Researcher: The target is the thiamine biosynthesis protein ThiS, from the Bacteroidota/Chlorobiota group: MNIKINGEILELNEKTNLSEFVTHRLNGKEPRGIAVALNDMIIPKSKWNETILSENDNVEIVHAVQGG

The starting nanobody, numbered sequentially along its chain, is: QVQLQESGGGLVQPGGSLTLSCAASGYTFNTVATGWFRQAPGKENEGVAAIFVSPPRTTYADSVKGRFTISRDNAKDTVYLRMNSLKPEDTAIYYCASFVYDEETEDVLTYWGQGTQVTVSS

Modeller: All structures and binding changes here are computational predictions, not measurements.

Researcher: What does Y101W+V108S do in the binder's CDR3?

Modeller: Y101 lies against target G33, A64 and V65, and V108 against target I34 and A35. The pair scores below the starting design, with no reliable placement on the target. Serine may give up hydrophobic packing, or tryptophan may fit poorly.

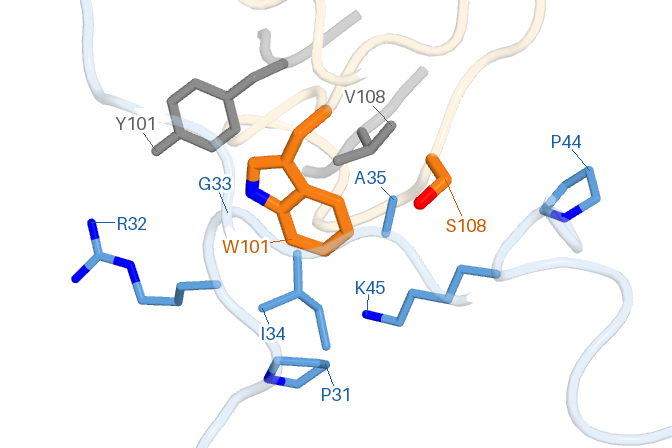
Y101W+V108S near target G33, I34 and A35, with old side chains gray, new ones orange and target residues blue. Throughout, dashed lines are the polar contacts of just the one model drawn; the discussion ignores those that don't recur across predictions.

Researcher: What about E106F+T110D, in the same loop?

Modeller: E106 forms a salt bridge with target R32, while T110 grazes target P44. Predicted affinity increases, making this the running best. F106 rests against R32 and forms a backbone-to-backbone hydrogen bond with target G33; D110 still only grazes P44. The ring may suit arginine's long, flat-tipped side chain, though either mutation could contribute.

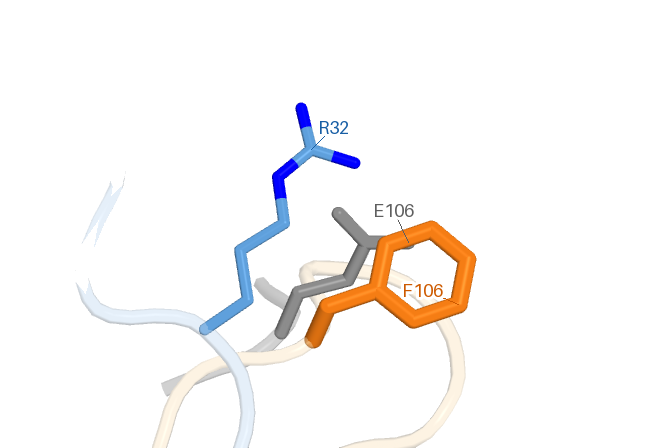
E106F beside target R32.

Researcher: From there, how does F99D+Y101L+F106L fare?

Modeller: In CDR3, F99 covers target I42 and P44, Y101 meets G33 and A64, and F106 contacts R32 and G33. The variant ranks worse, and its binding position is uncertain. Burying aspartate's charge against a nonpolar patch is plausibly costly, but the other rings disappear too.

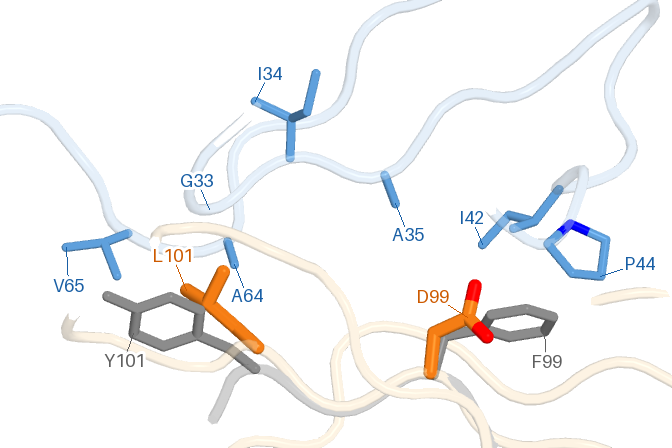
F99D+Y101L overlaid on the earlier pose, near target G33, I42, P44 and A64.

Researcher: And F52W+S54A+F99L?

Modeller: In CDR2, F52 touches target I42 and S54 has no consistent partner; F99 sits on target I42 and P44. This scores far above the running best and replaces it. W52 spans target A35, I42 and V62, L99 keeps phenylalanine's partners, and A54 remains unengaged. Binder F37 and A50 also gain contact with I42, and F37 with P44. A larger ring beside a smaller leucine may let the hydrophobic surfaces nest more closely, although no mutation is isolated.

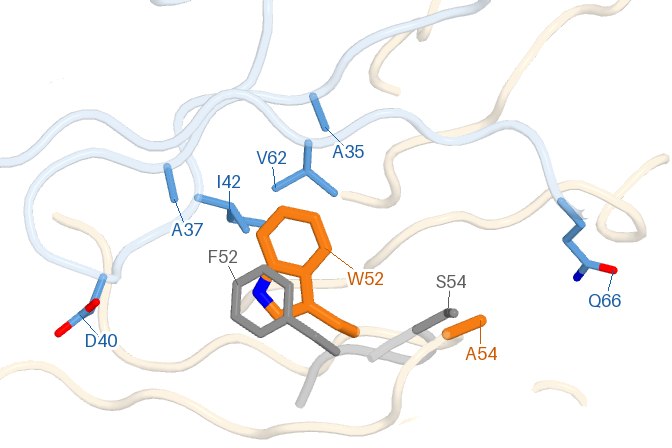
F52W+S54A with target A35, I42 and V62.

Researcher: What happens with W52F+Y101T+V108F?

Modeller: W52 covers target A35, I42 and V62; Y101 meets G33, A64 and V65; V108 now touches G33 and I34. Predicted affinity decreases sharply, and no dependable complex emerges. The smaller residues may leave gaps, while F108 may crowd the target.

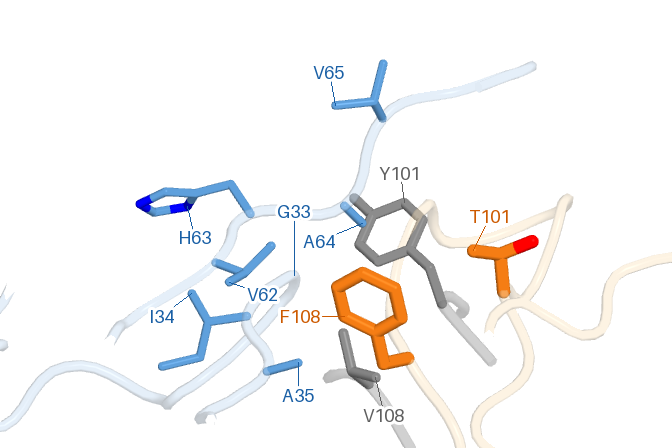
Y101T+V108F near target G33, I34, A64 and V65.

Researcher: How does R57L+V108R compare?

Modeller: R57, in CDR2, forms a salt bridge with target E60, and V108 lies against target G33 and I34. The pair ranks far worse, without a trustworthy pose. Leucine cannot pair with glutamate's charge, and arginine is probably awkward in valine's compact site.

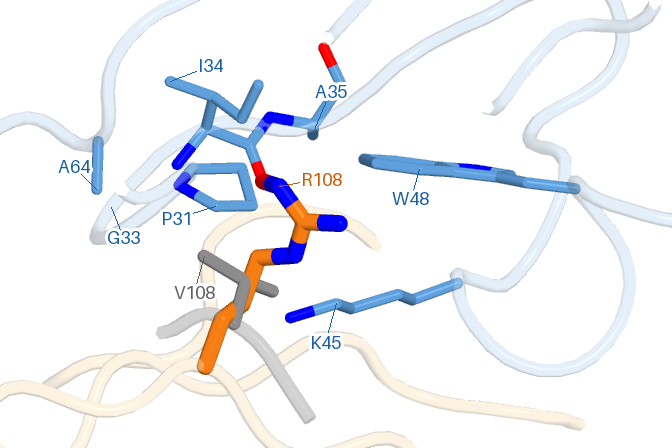
V108R among target G33, I34, K45 and W48.

Researcher: What comes of G35P+L99F+D107G?

Modeller: G35, in CDR1, brushes target I42, L99 contacts I42 and P44, and D107 in CDR3 pairs with the charge of target K45. This scores far below the running best, and its contacts are unresolved. Proline restricts the backbone while glycine loosens it, so either could disturb the binding surface. Phenylalanine might also fit less well alongside W52.

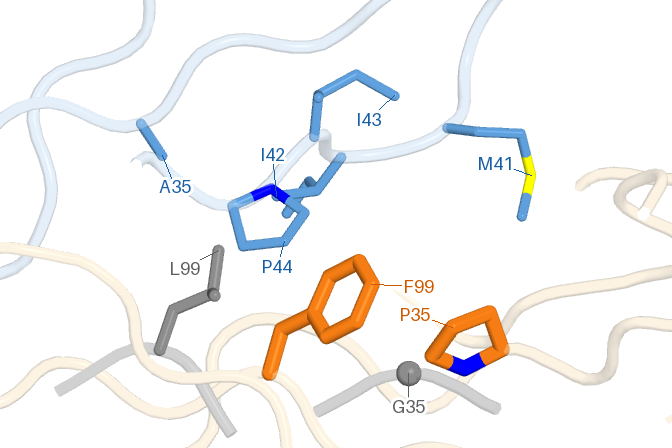
G35P+L99F near target I42 and P44.

Researcher: And the round with Y101H+F106L+V108A?

Modeller: All of these border target G33: Y101 also reaches A64 and V65, F106 bonds through its backbone, and V108 also touches I34. Predicted affinity decreases greatly. No clear pose results, but shrinking these side chains together may leave CDR3 poorly packed.

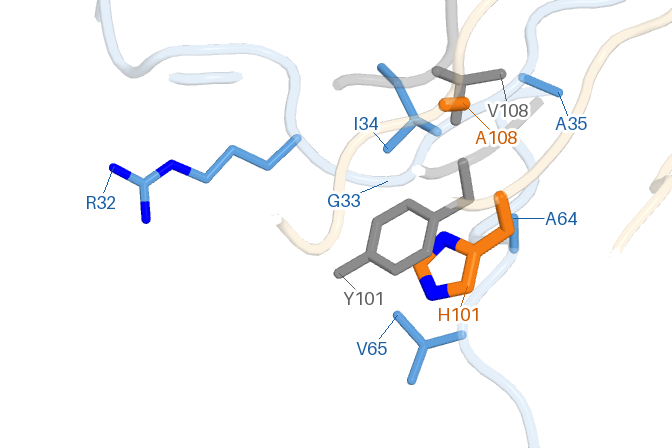
Y101H+V108A beside target G33, I34, A64 and V65.

Researcher: What does D107V do alone?

Modeller: D107 holds the salt bridge to target K45. The mutant ranks better and becomes the running best. V107 settles against target P31, while binder Y101 loses contact with target A64. Nonpolar packing on the proline ring seems worth more here than the charge pair, perhaps because charged groups pay to shed water.

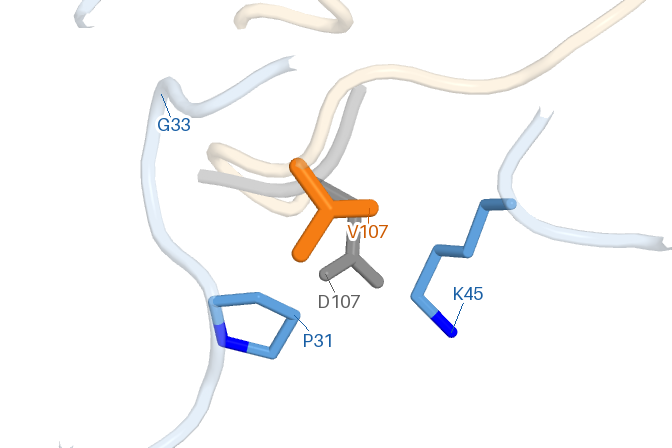
D107V with target P31, G33 and K45.

Researcher: With V107 in place, what about W52F+L99N?

Modeller: W52 and L99 share target I42, with W52 extending to A35 and V62, and L99 to P44. The variant scores far below the running best and cannot be placed reliably. A smaller ring and a polar amide probably cover this hydrophobic patch poorly.

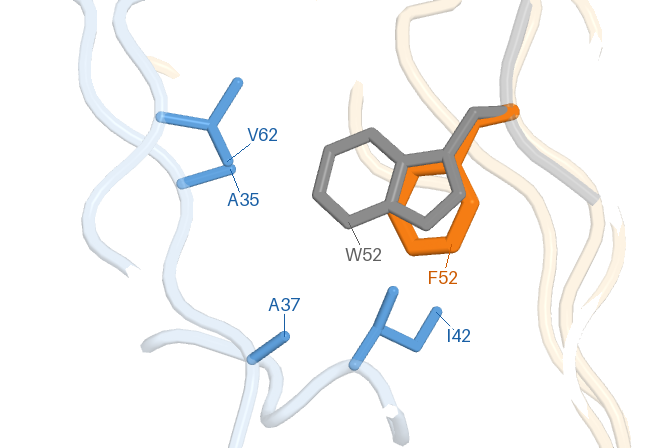
W52F overlaid on the earlier pose, beside target A35, I42 and V62.

Researcher: How does Y101F+T105L turn out?

Modeller: Y101 contacts target G33 and V65, while T105, also in CDR3, skims target E30. Predicted affinity decreases. F101 touches G33 and A64 instead, and L105 finds no steady partner. Tyrosine's hydroxyl may matter, but these contacts do not clearly explain the loss.

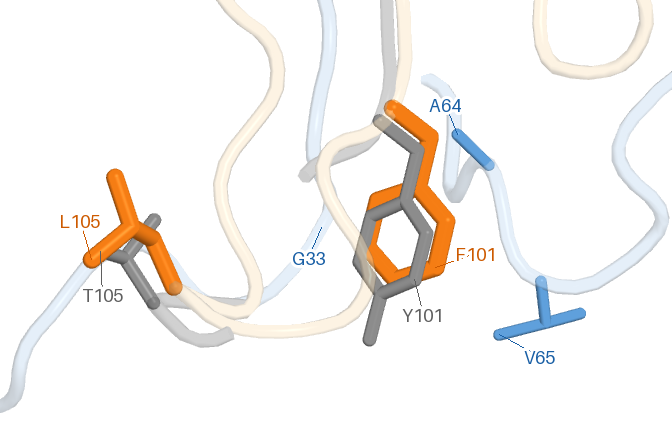
Y101F+T105L with target G33, A64 and V65.

Researcher: What about A33S, in CDR1?

Modeller: Binder A33 only brushes target I42. Serine ranks far worse, leaving the pose uncertain. So light a contact hardly explains this; possibly the added hydroxyl lands in a tight, nonpolar space without a hydrogen-bond partner.

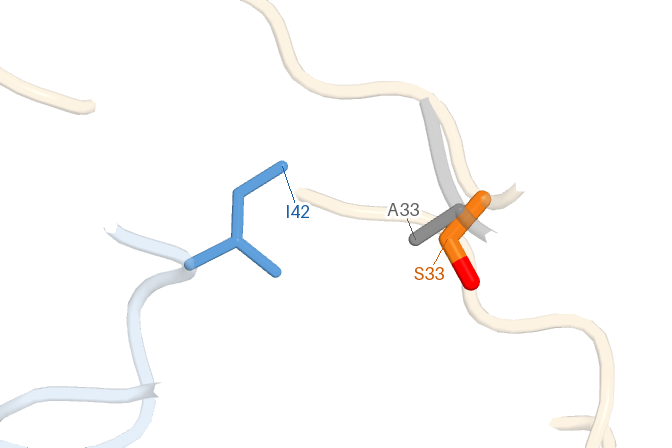
A33S overlaid on the earlier pose, next to target I42.

Researcher: Where does R57K+L99Q land?

Modeller: R57 pairs with target E60, and L99 rests on target I42 and P44. It scores far below the running best, with no convincing bound arrangement. Glutamine probably suits the nonpolar patch poorly, and lysine, though still positive, may not reproduce arginine's geometry.

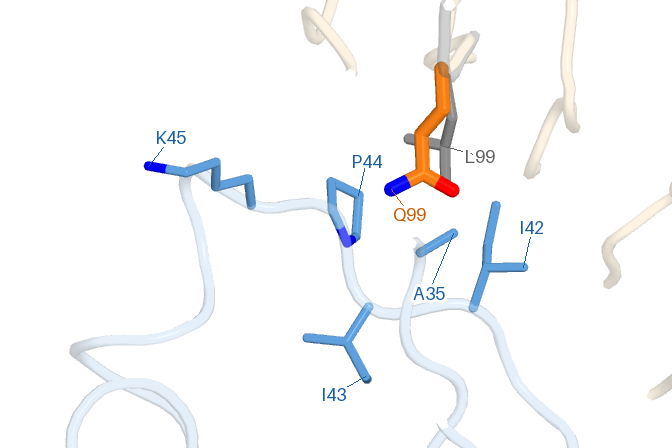
L99Q overlaid on the earlier pose, near target I42 and P44.

Researcher: And T34V+A50P+T59A?

Modeller: T34 in CDR1 grazes target I42. In CDR2, A50 sits against I42, while T59 touches target D40 and hydrogen-bonds to its backbone. The combination ranks worse. V34 remains marginal, P50 meets target M41 and I42, and A59 touches D40 without the hydrogen bond. Losing that bond, or straining the backbone with proline, may outweigh the added contact.

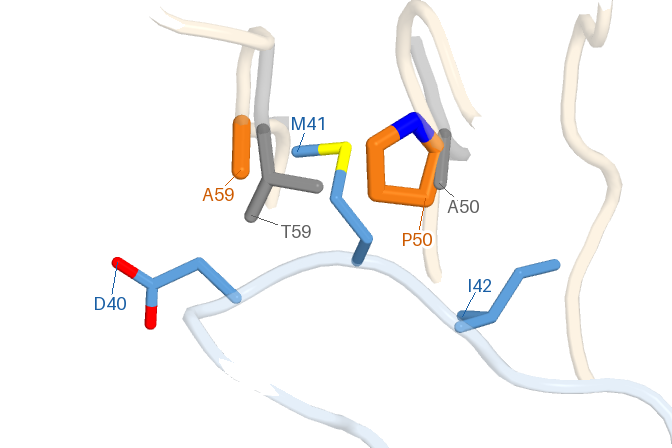
A50P+T59A beside target D40, M41 and I42.

Researcher: What follows from R57S+T59V+V107A?

Modeller: R57 bridges to target E60, T59 bonds to the backbone of D40, and V107 leans on P31. Here predicted affinity decreases. S57 has no lasting contact, V59 touches target D40 and M41 without a hydrogen bond, and A107 merely skims P31 and K45. Each gives up an interaction, so the cost may be shared.

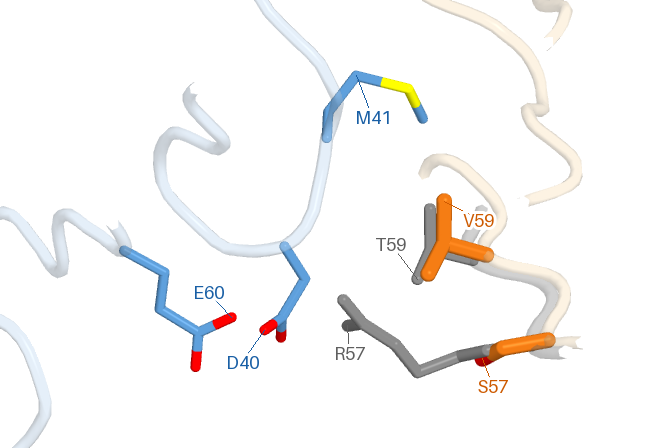
R57S+T59V with target D40, M41 and E60.

Researcher: How about V32L+D110N?

Modeller: V32, in CDR1, touches target A64. By now D110 lies against target P44 and S46, hydrogen-bonding to S46 and to the backbone of K45 and S46. The pair ranks far worse and yields no reliable pose. Aspartate's negative charge may suit the backbone amides at the start of this short helix better than neutral asparagine does, though L32 could also be too bulky.

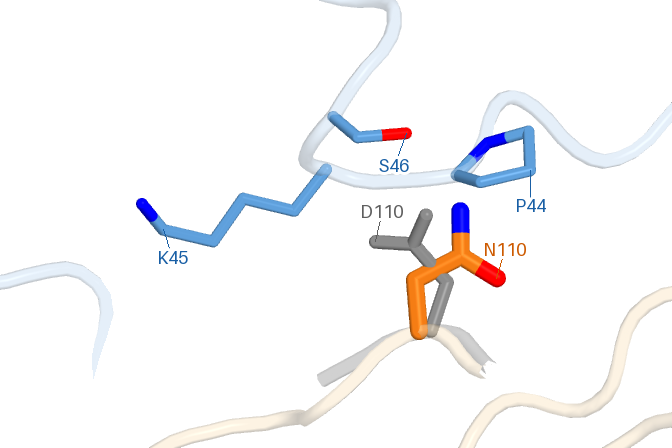
D110N overlaid on the earlier pose, beside target P44, K45 and S46.

Researcher: What does A33V+T34S+W52L give?

Modeller: Binder A33 and T34 lightly touch target I42, and W52 spreads over A35, I42 and V62. Predicted affinity decreases steeply, and the new contacts are uncertain. Leucine probably cannot replace tryptophan's broad face, and position 33 may have little room for anything beyond alanine.

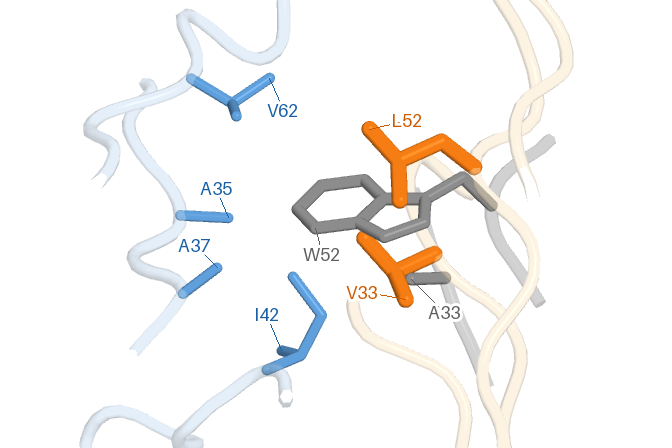
A33V+W52L near target A35, I42 and V62.

Researcher: Which design is best overall?

Modeller: The one carrying F52W+S54A+F99L+E106F+D107V+T110D, which ranks far better than the start and has a confidently predicted interface: QVQLQESGGGLVQPGGSLTLSCAASGYTFNTVATGWFRQAPGKENEGVAAIWVAPPRTTYADSVKGRFTISRDNAKDTVYLRMNSLKPEDTAIYYCASLVYDEETFVVLDYWGQGTQVTVSS

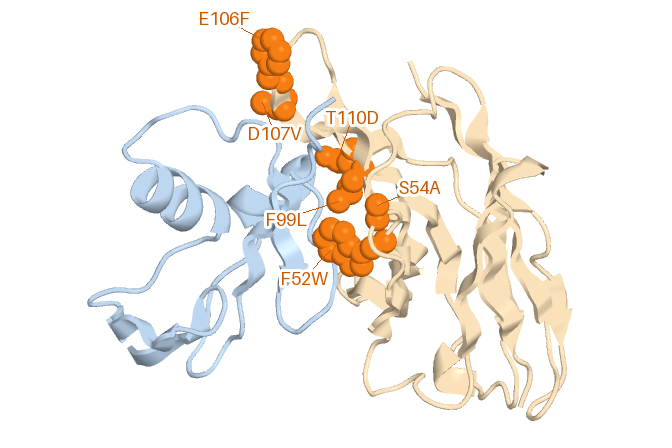
The whole final complex, with the target pale blue, the binder pale orange and side chains that differ from the start as orange spheres.

Researcher: What does this target want from a binder?

Modeller: The predictions favor close hydrophobic cover of target A35, I42, P44 and V62. The binder supplies it with a broad tryptophan at 52 and leucine at 99, supported by A50 and framework residues F37 and W112. Along target P31 to I34, they favor aromatic Y101 and F106 with compact, nonpolar V107 and V108. Polar residues fit where they have specific partners: R57 with target E60, T59 with the backbone of D40, and D110 with K45 and S46. A salt bridge is not always preferred, since valine scores above aspartate at 107.

The predictions argue against serine at binder position 33, even as a lone mutation. They also disfavor polar residues at 99, smaller ones at 52, replacing Y101 or V108, and removing the polar contacts at 57, 59 and 110, although those lessons come from combined mutations and are less certain for any single position.